# Substitutions in an antibody Fv against an Asp23/Gls24 family protein

The surface this antibody covers combines one face of a helix with neighboring strands and loops. It belongs to an Asp23/Gls24 family envelope stress response protein from Actinomycetes. Every structure and binding effect described here is computed, not measured.

Target sequence: MPEPRAQFELEVSHAHAIAEAVQKLNGVAGLDGGRYGSVNLLFPGERVSGMRRPDPRDDRHLQINVRVDISAQPDLYRLAEEIRSTARKACTELDRVDVEFSDAVDGLSAAPSKD

Starting Fv: VH: EVQLVESGGGLVQPGGSLRLSCAASGFIFEVAVMNWVRQAPGKGLEWVGEIYDEANGYTTHYAESVKGRFTISRDDSKNSLYLQMNSLKTEDTAVYYCAREDDKETGYVVRILGLDPWGQGTTVTVSS VL: DIVMTQTPLSLSVTPGQPASISCKSSQSLVNSTGYNVLNWVLQKPGQSPQRLIYEASTRDSGVPDRFSGSGSGTDFTLKISRVEAEDVGVYYCMQAYYPPTFGQGTKLEIK

This is the structural model for those sequences.
């Protein structure tokens, strides 16, 4: 008799782990919170910019908005696959990760999100 | 300047209905989480409910004392927040305030700073 | 729901003397980045509430430095170093870690 699937709630620690891992990828300049900071993943007492739940009732479905560094000349299809894989490794409970390349920079700058 | 102005308060009989409005200006309303808070005469502040922005599905949450009777909605094209109050009870007599959830973004973290600003309030009296 | 408990519920203070208000929450208000999601709010007579302090200890713009907030986790304090006549009103602590809840309020009067 198959067991019912365990309830999963996406926690802020999952979101931080995903954000940190994705921002280290070559070709990722950062996460993009959208115009006026409208793209957010909500948690008690805080939010994570550049992520959202496409369906607020489904914690296993995540969207990640990515600022791409086009100077790295990334293959966006392969980068999207790498981002999805990286996110699922950081949070194995995810069923679906949508990647949107919502902004672009053309820089010879350091790795994404480095100061 | 950031402003919130409530309207629509008045005298209503128990069992009646009333719709409150809150007009917002001076900030980007469409991305703000908005709240209603009330204060019964001579009493403290009581949270009534909240409504999220469109990107978060316009999700609403309510205090147990009003759940099922009150509905929060918004019209982002009009910078307006609404509170529909049905099946009103004498216990609902209060000044009703709208308030914005304030925040600050640092990197990918958005810190929740509480409620600021508050509106001036509108008075609802539920009496026979 | 997070219960917020204030003490005292009423204070009568001679002008120029200090005042102190305690607030306790039923759960920690520290978020994952180390910030306390705790406000102090003042409602002056006949006025709407206004935020004085956020993140337990940060004063809003225009708030005199005689107001100070302290504490972390579940225990918080608002201090007024020298009470002035304009400080009268009701002081509320409020958490915004979850949907907001308020303390009962502390009424400050001048004697």
């Amino acid at each position: 008799m198959p067991e019912p699937r365990a309830q999963f709630e996406l926690e802020v620690s999952h979101a931080h782990a995903i954000a940190e891992a994705v921002q280290k990828l070559n070709g990722v300049a950062g996460l993009d919170g959208g115009r006026y900071g409208s793209v957010n993943l909500l948690f008690p007492g805080e939010r994570v910019s550049g992520m959202r739940r496409p369906d607020p009732r489904d914690d296993r479905h995540l969207q990640i908005n990515v600022r791409v560094d086009i100077s790295a000349q990334p293959d966006l299809y392969r980068l999207a696959e790498e981002i999805r894989s990286t996110a699922r490794k950081a949070c194995t409970e995810l069923d679906r990760v949508d990647v949107e390349f919502s902004d672009a920079v053309d820089g010879l700058s350091a790795a994404p999100s480095k100061d | 300047e950031v402003q919130l102005v409530e309207s629509g308060g008045g005298l209503v009989q128990p069992g009646g209905s009333l719709r409150l409005s809150c007009a917002a200006s001076g900030f980007i309303f469409e991305v703000a989480v908005m709240n209603w808070v009330r204060q019964a005469p001579g009493k403290g502040l009581e949270w009534v409910g909240e409504i999220y922005d469109e990107a978060n599905g316009y999700t609403t949450h309510y205090a147990e004392s009003v759940k099922g009777r009150f509905t929060i909605s918004r019209d982002d094209s009009k910078n307006s927040l609404y509170l529909q109050m049905n099946s009103l009870k004498t216990e609902d007599t209060a000044v009703y305030y709208c308030a914005r959830e304030d925040d600050k973004e640092t990197g990918y973290v958005v810190r929740i700073l509480g409620l600021d600003p508050w509106g001036q309030g509108t008075t609802v009296t539920v009496s026979s | 729901d997070i219960v917020m408990t204030q003490t005292p519920l009423s204070l009568s203070v001679t002008p120029g003397q200090p005042a102190s208000i305690s607030c306790k929450s039923s759960q920690s208000l520290v978020n994952s980045t180390g910030y306390n999601v705790l406000n102090w709010v003042l409602q002056k007579p006949g006025q709407s509430p206004q935020r004085l302090i956020y993140e337990a200890s940060t004063r809003d713009s225009g708030v005199p430095d005689r107001f100070s907030g302290s504490g972390s986790g579940t225990d918080f304090t608002l201090k007024i170093s020298r009470v002035e006549a304009e400080d009268v009103g009701v002081y509320y602590c409020m958490q915004a870690y979850y949907p907001p809840t308020f303390g009962q309020g502390t009424k400050l009067e001048i004697k």

Antibody residues are marked HC (heavy chain) or LC (light chain), and unmarked residues belong to the target. Numbering runs sequentially along each chain. Each trial makes one substitution in the running best, initially the starting Fv.

## Trial 1: LC Tyr97→His

With LC Tyr97→His, predicted binding weakens sharply. In CDR-L3, the tyrosine rests against target Pro44 and shares a backbone hydrogen bond with Gly45. Histidine is smaller and more polar, so it may cover the proline less well, but the variant cannot be placed reliably enough to tell. Tyrosine stays.

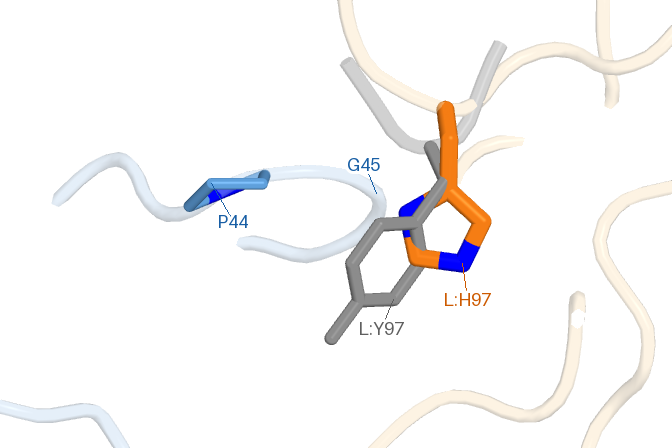
LC Tyr97→His, with the old side chain gray, the new one orange, and target Pro44 and Gly45 blue. In every panel, a dashed line is a polar contact in that particular model; the discussion ignores those that don't recur across predictions.

## Trial 2: HC Ile28→Glu

If HC Ile28→Glu is made, affinity is expected to stay about level. This CDR-H1 residue lies against target Tyr36 before and after. Glutamate's methylene groups may supply enough of the contact that isoleucine offers the ring. The substitution is not carried forward.

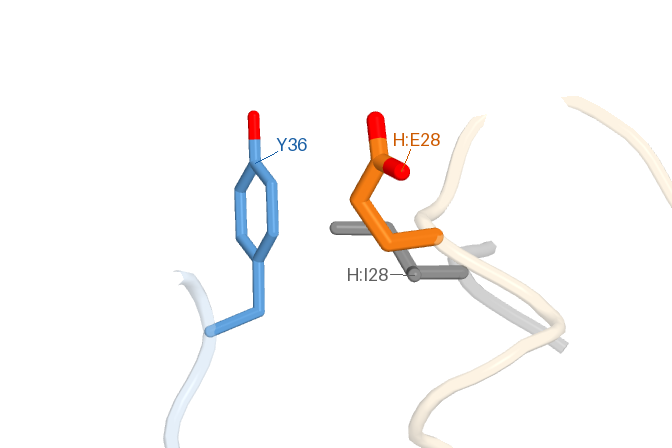
HC Ile28→Glu beside target Tyr36.

## Trial 3: HC Ile112→Leu

The predicted affinity of the HC Ile112→Leu variant comes out roughly even with the running best. Either isomer, in CDR-H3, fits against target Gly45, Glu46 and Arg47, suggesting some freedom in hydrophobic shape. HC Glu105 and HC Val110 gain contact with Ser49 without evident benefit, and isoleucine remains.

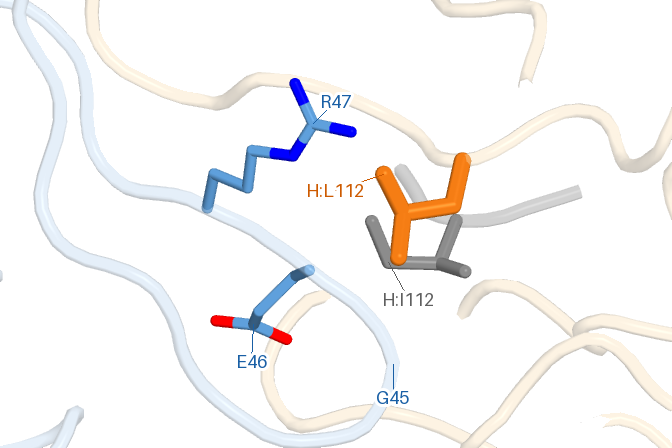
HC Ile112→Leu with target Gly45, Glu46 and Arg47.

## Trial 4: HC Ile112→Gln

The variant assessed here is HC Ile112→Gln, and its modelled binding is weaker than that of the running best. Glutamine hydrogen-bonds to the backbone of target Gly45 and Glu46 but gives up isoleucine's contact with Arg47. HC Val31 also loses its packing against Tyr36, and LC Asn31 against Glu46. A polar group must shed water to enter an interface, and the new bonds may not repay that cost. Isoleucine is retained.

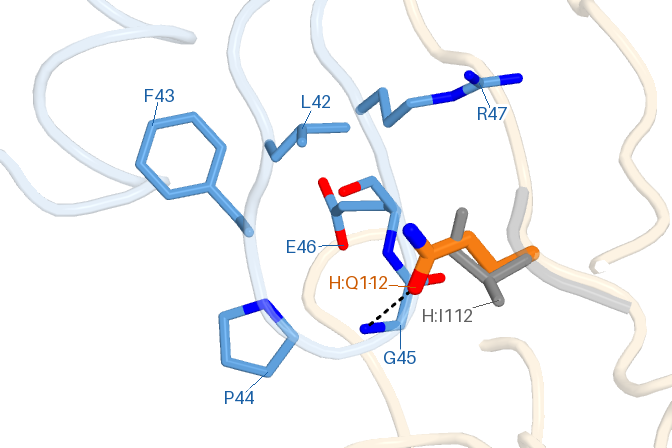
HC Ile112→Gln with the target segment from Leu42 to Arg47.

## Trial 5: LC Ser32→Val

For LC Ser32→Val, the prediction is weakened binding relative to the running best. This CDR-L1 serine hydrogen-bonds to target Glu46 through its backbone and hydroxyl. Valine trades those bonds for contact with Val12 and His16 on the helix, while HC Val31 and LC Asn31 lose their packing against Tyr36 and Glu46, respectively. The helix contact apparently fails to compensate, and valine is set aside.

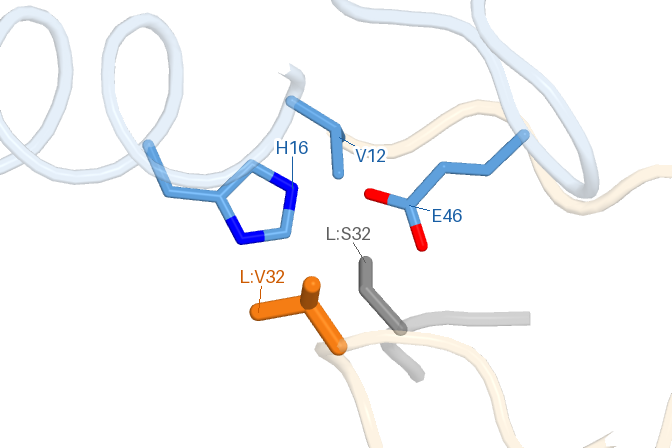
LC Ser32→Val with target Val12, His16 and Glu46.

## Trial 6: HC Glu105→Leu

With HC Glu105→Leu, predicted binding improves. The CDR-H3 glutamate hydrogen-bonds to target Ser49, whereas leucine only grazes it, and HC Ile112 loses contact with Arg47. These contacts do not explain the gain, though removing a charge from a partly sheltered spot might. The variant becomes the running best.

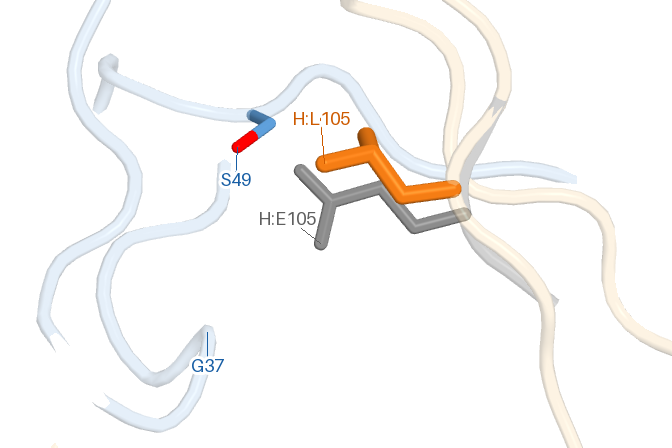
HC Glu105→Leu with target Gly37 and Ser49.

## Trial 7: LC Tyr97→Leu

If LC Tyr97→Leu is made, affinity is expected to fall. Leucine still meets target Pro44 but loses tyrosine's packing and backbone hydrogen bond at Gly45. Nearby, LC Val37 no longer rests against Gly45, nor LC Asn31 against Glu46. Together with histidine's result, this suggests that the large tyrosine ring helps seat the light chain on the target loop. Tyrosine is kept.

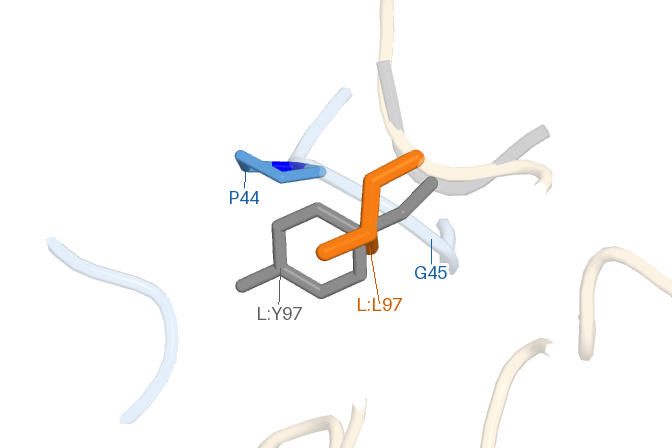
LC Tyr97→Leu with target Pro44 and Gly45.

## Trial 8: LC Thr33→Ser

The computed affinity of the LC Thr33→Ser variant comes out ahead of the running best. Threonine, in CDR-L1, merely brushes target His16 and Glu46. Serine hydrogen-bonds to Glu46 through its backbone and side chain. Dropping the methyl group plausibly lets these donors approach the carboxylate. The substitution is carried forward alongside HC Leu105.

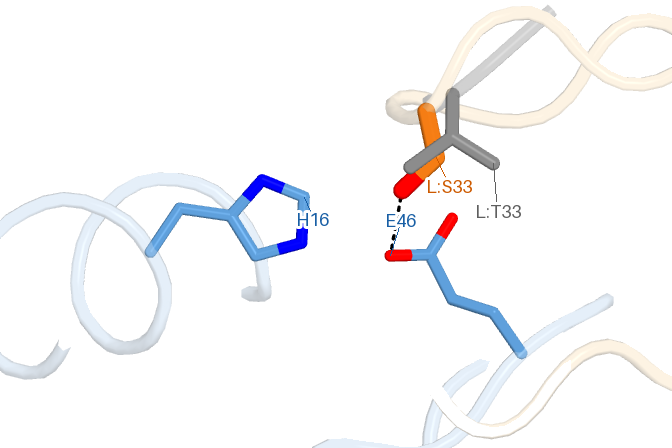
LC Thr33→Ser with target His16 and Glu46.

## Trial 9: LC Pro99→Tyr

Here the variant is LC Pro99→Tyr, and its predicted binding is about on par with the running best. Neither residue at this CDR-L3 position touches the target consistently, which may be why so large a chemical change matters so little. Proline stays.

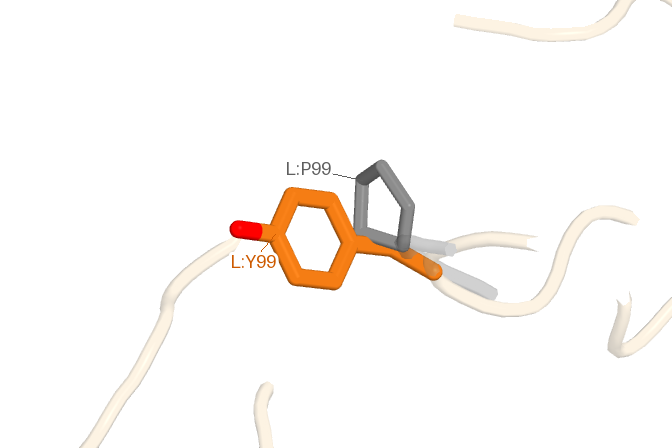
LC Pro99→Tyr, with no target residue near enough to draw.

## Trial 10: HC Val110→Ile

For HC Val110→Ile, the prediction is essentially unchanged binding. Isoleucine preserves this CDR-H3 residue's backbone hydrogen bond with target Arg47 and its contact with Arg47 and Ser49. It also reaches Asn40, which gains a hydrogen bond from HC Asn56. Extra contacts do not always bring an advantage, and valine remains.

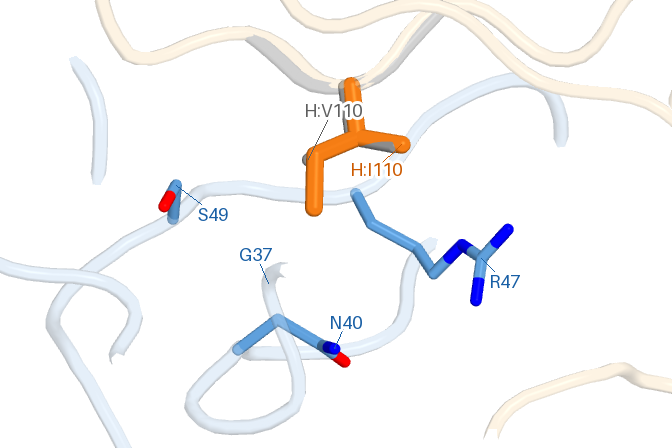
HC Val110→Ile with target Gly37, Asn40, Arg47 and Ser49.

## Trial 11: HC Tyr108→Met

With HC Tyr108→Met, modelled binding weakens. The CDR-H3 tyrosine lies across His16, Ala19 and Glu20 of the target helix and hydrogen-bonds to Glu20. Methionine keeps the backbone bond with Ser49 but leaves the helix for Leu31. LC Ser32 also loses contact with Val12, and LC Ser33 its backbone bond to Glu46. A flexible thioether seems a poor replacement for a broad, hydroxyl-tipped ring, and tyrosine stays.

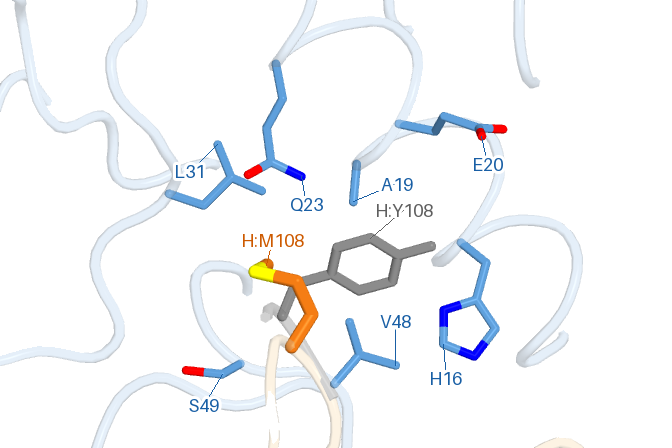
HC Tyr108→Met with target residues including His16, Ala19, Glu20, Leu31 and Ser49.

## Trial 12: LC Ser32→Trp

If LC Ser32→Trp is made, affinity is expected to rise. Serine touches target Val12, while tryptophan spreads across Val12, Ser13 and His16. The hydroxyl's bond to Glu46 disappears, but the backbone bond survives. HC Tyr108 and LC Ser33 gain hydrogen bonds to His16, and HC Val109 settles against Glu46.

Valine, tried in an earlier background, covers less helix and loses the backbone bond, which may explain why these hydrophobic replacements diverge. Tryptophan joins the running best.

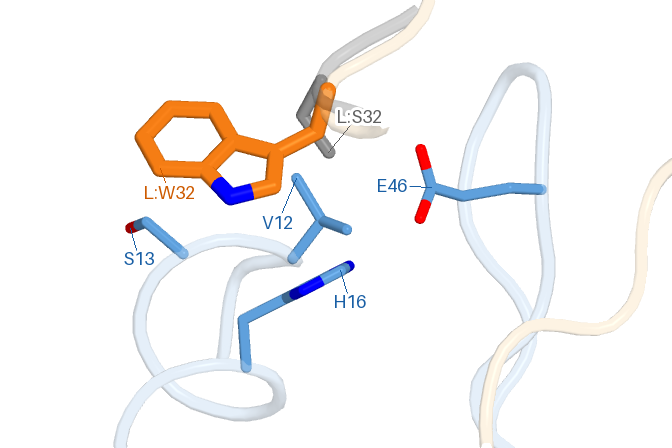
LC Ser32→Trp with target Val12, Ser13, His16 and Glu46.

## Trial 13: HC Ile112→Asp

The predicted affinity of the HC Ile112→Asp variant comes out behind the running best. Aspartate still touches target Gly45, replaces packing against Glu46 with a hydrogen bond to its backbone, and forms a salt bridge with Arg47. However, HC Glu101 loses its own bridge to Arg47, and LC Ser33 its bond to His16. The new charge seems to compete for an arginine that already has partners and, like glutamine, puts polarity where hydrocarbon fares better. Isoleucine is kept.

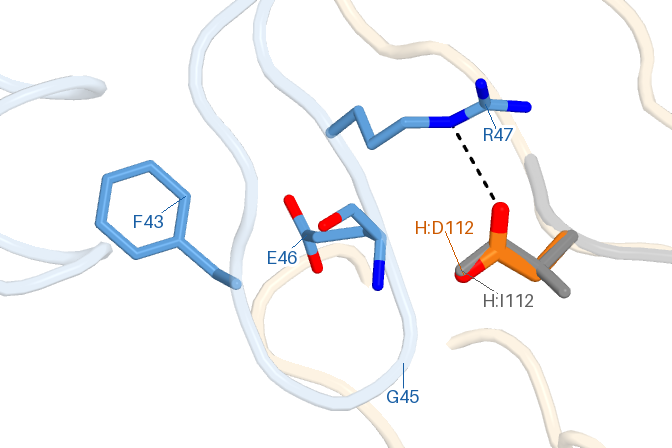
HC Ile112→Asp with target Phe43, Gly45, Glu46 and Arg47.

## Trial 14: HC Val109→Asn

The variant in question is HC Val109→Asn, and its computed binding is far weaker than that of the running best. The CDR-H3 valine presses against target Glu46, whereas asparagine hardly reaches Glu46 or Arg47. LC Ser33 loses its bond to His16, although HC Val31 gains contact with Ser38. These changes alone do not explain so large a drop. Beta-branched valine may favor the extended backbone through which its neighbors pair with the target strand. It is retained.

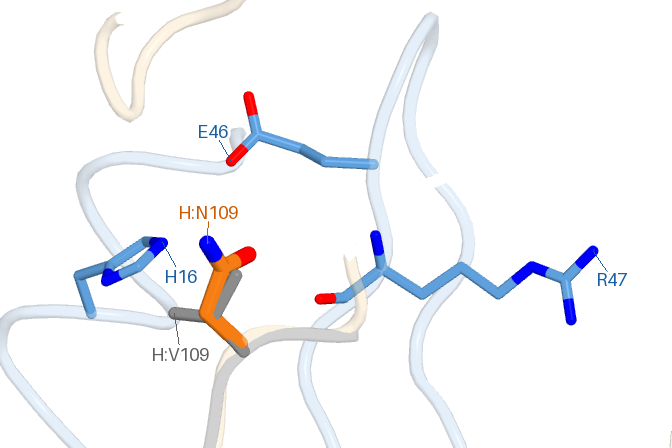
HC Val109→Asn with target His16, Glu46 and Arg47.

## The resulting design

The best design of the series carries HC Glu105→Leu, LC Thr33→Ser and LC Ser32→Trp. It is predicted to bind far better than the starting Fv, with a confidently modelled interface.

Final Fv: VH: EVQLVESGGGLVQPGGSLRLSCAASGFIFEVAVMNWVRQAPGKGLEWVGEIYDEANGYTTHYAESVKGRFTISRDDSKNSLYLQMNSLKTEDTAVYYCAREDDKLTGYVVRILGLDPWGQGTTVTVSS VL: DIVMTQTPLSLSVTPGQPASISCKSSQSLVNWSGYNVLNWVLQKPGQSPQRLIYEASTRDSGVPDRFSGSGSGTDFTLKISRVEAEDVGVYYCMQAYYPPTFGQGTKLEIK

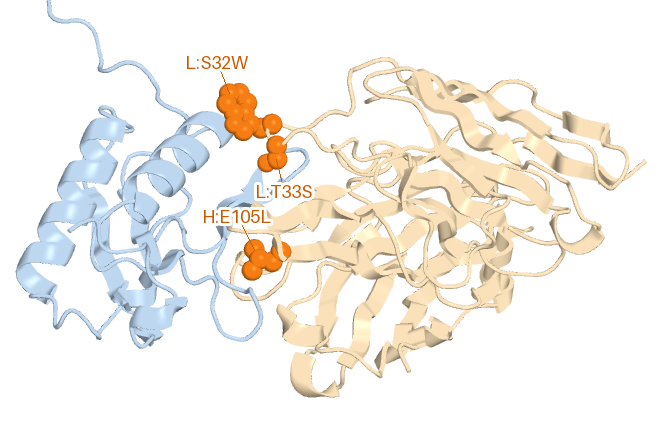
The whole final complex, with the target pale blue, the antibody pale orange, and side chains that differ from the start as orange spheres.

## What this target wants from a binder

The predictions favor a CDR-H3 that pairs its backbone with target Arg47 and Ser49, while HC Glu101 and HC Asp103 meet the arginine's charge. They prefer tyrosine at HC 108 against the helix, valine at HC 109, an aliphatic side chain at HC 112, and leucine over glutamate at HC 105. Valine and isoleucine serve about equally at HC 110.

In the light chain, they favor tyrosine at LC 97 over target Pro44 and Gly45, a broad tryptophan ring at LC 32 against the helix, and a small serine at LC 33 to bond with Glu46 and His16. HC 28 and LC 99 tolerate the substitutions tried.

The predictions argue against polar replacements at HC 109 and HC 112, smaller side chains in place of HC Tyr108 or LC Tyr97, and valine at LC 32. On this surface, a new hydrogen bond or salt bridge needs to be weighed against the contacts it displaces.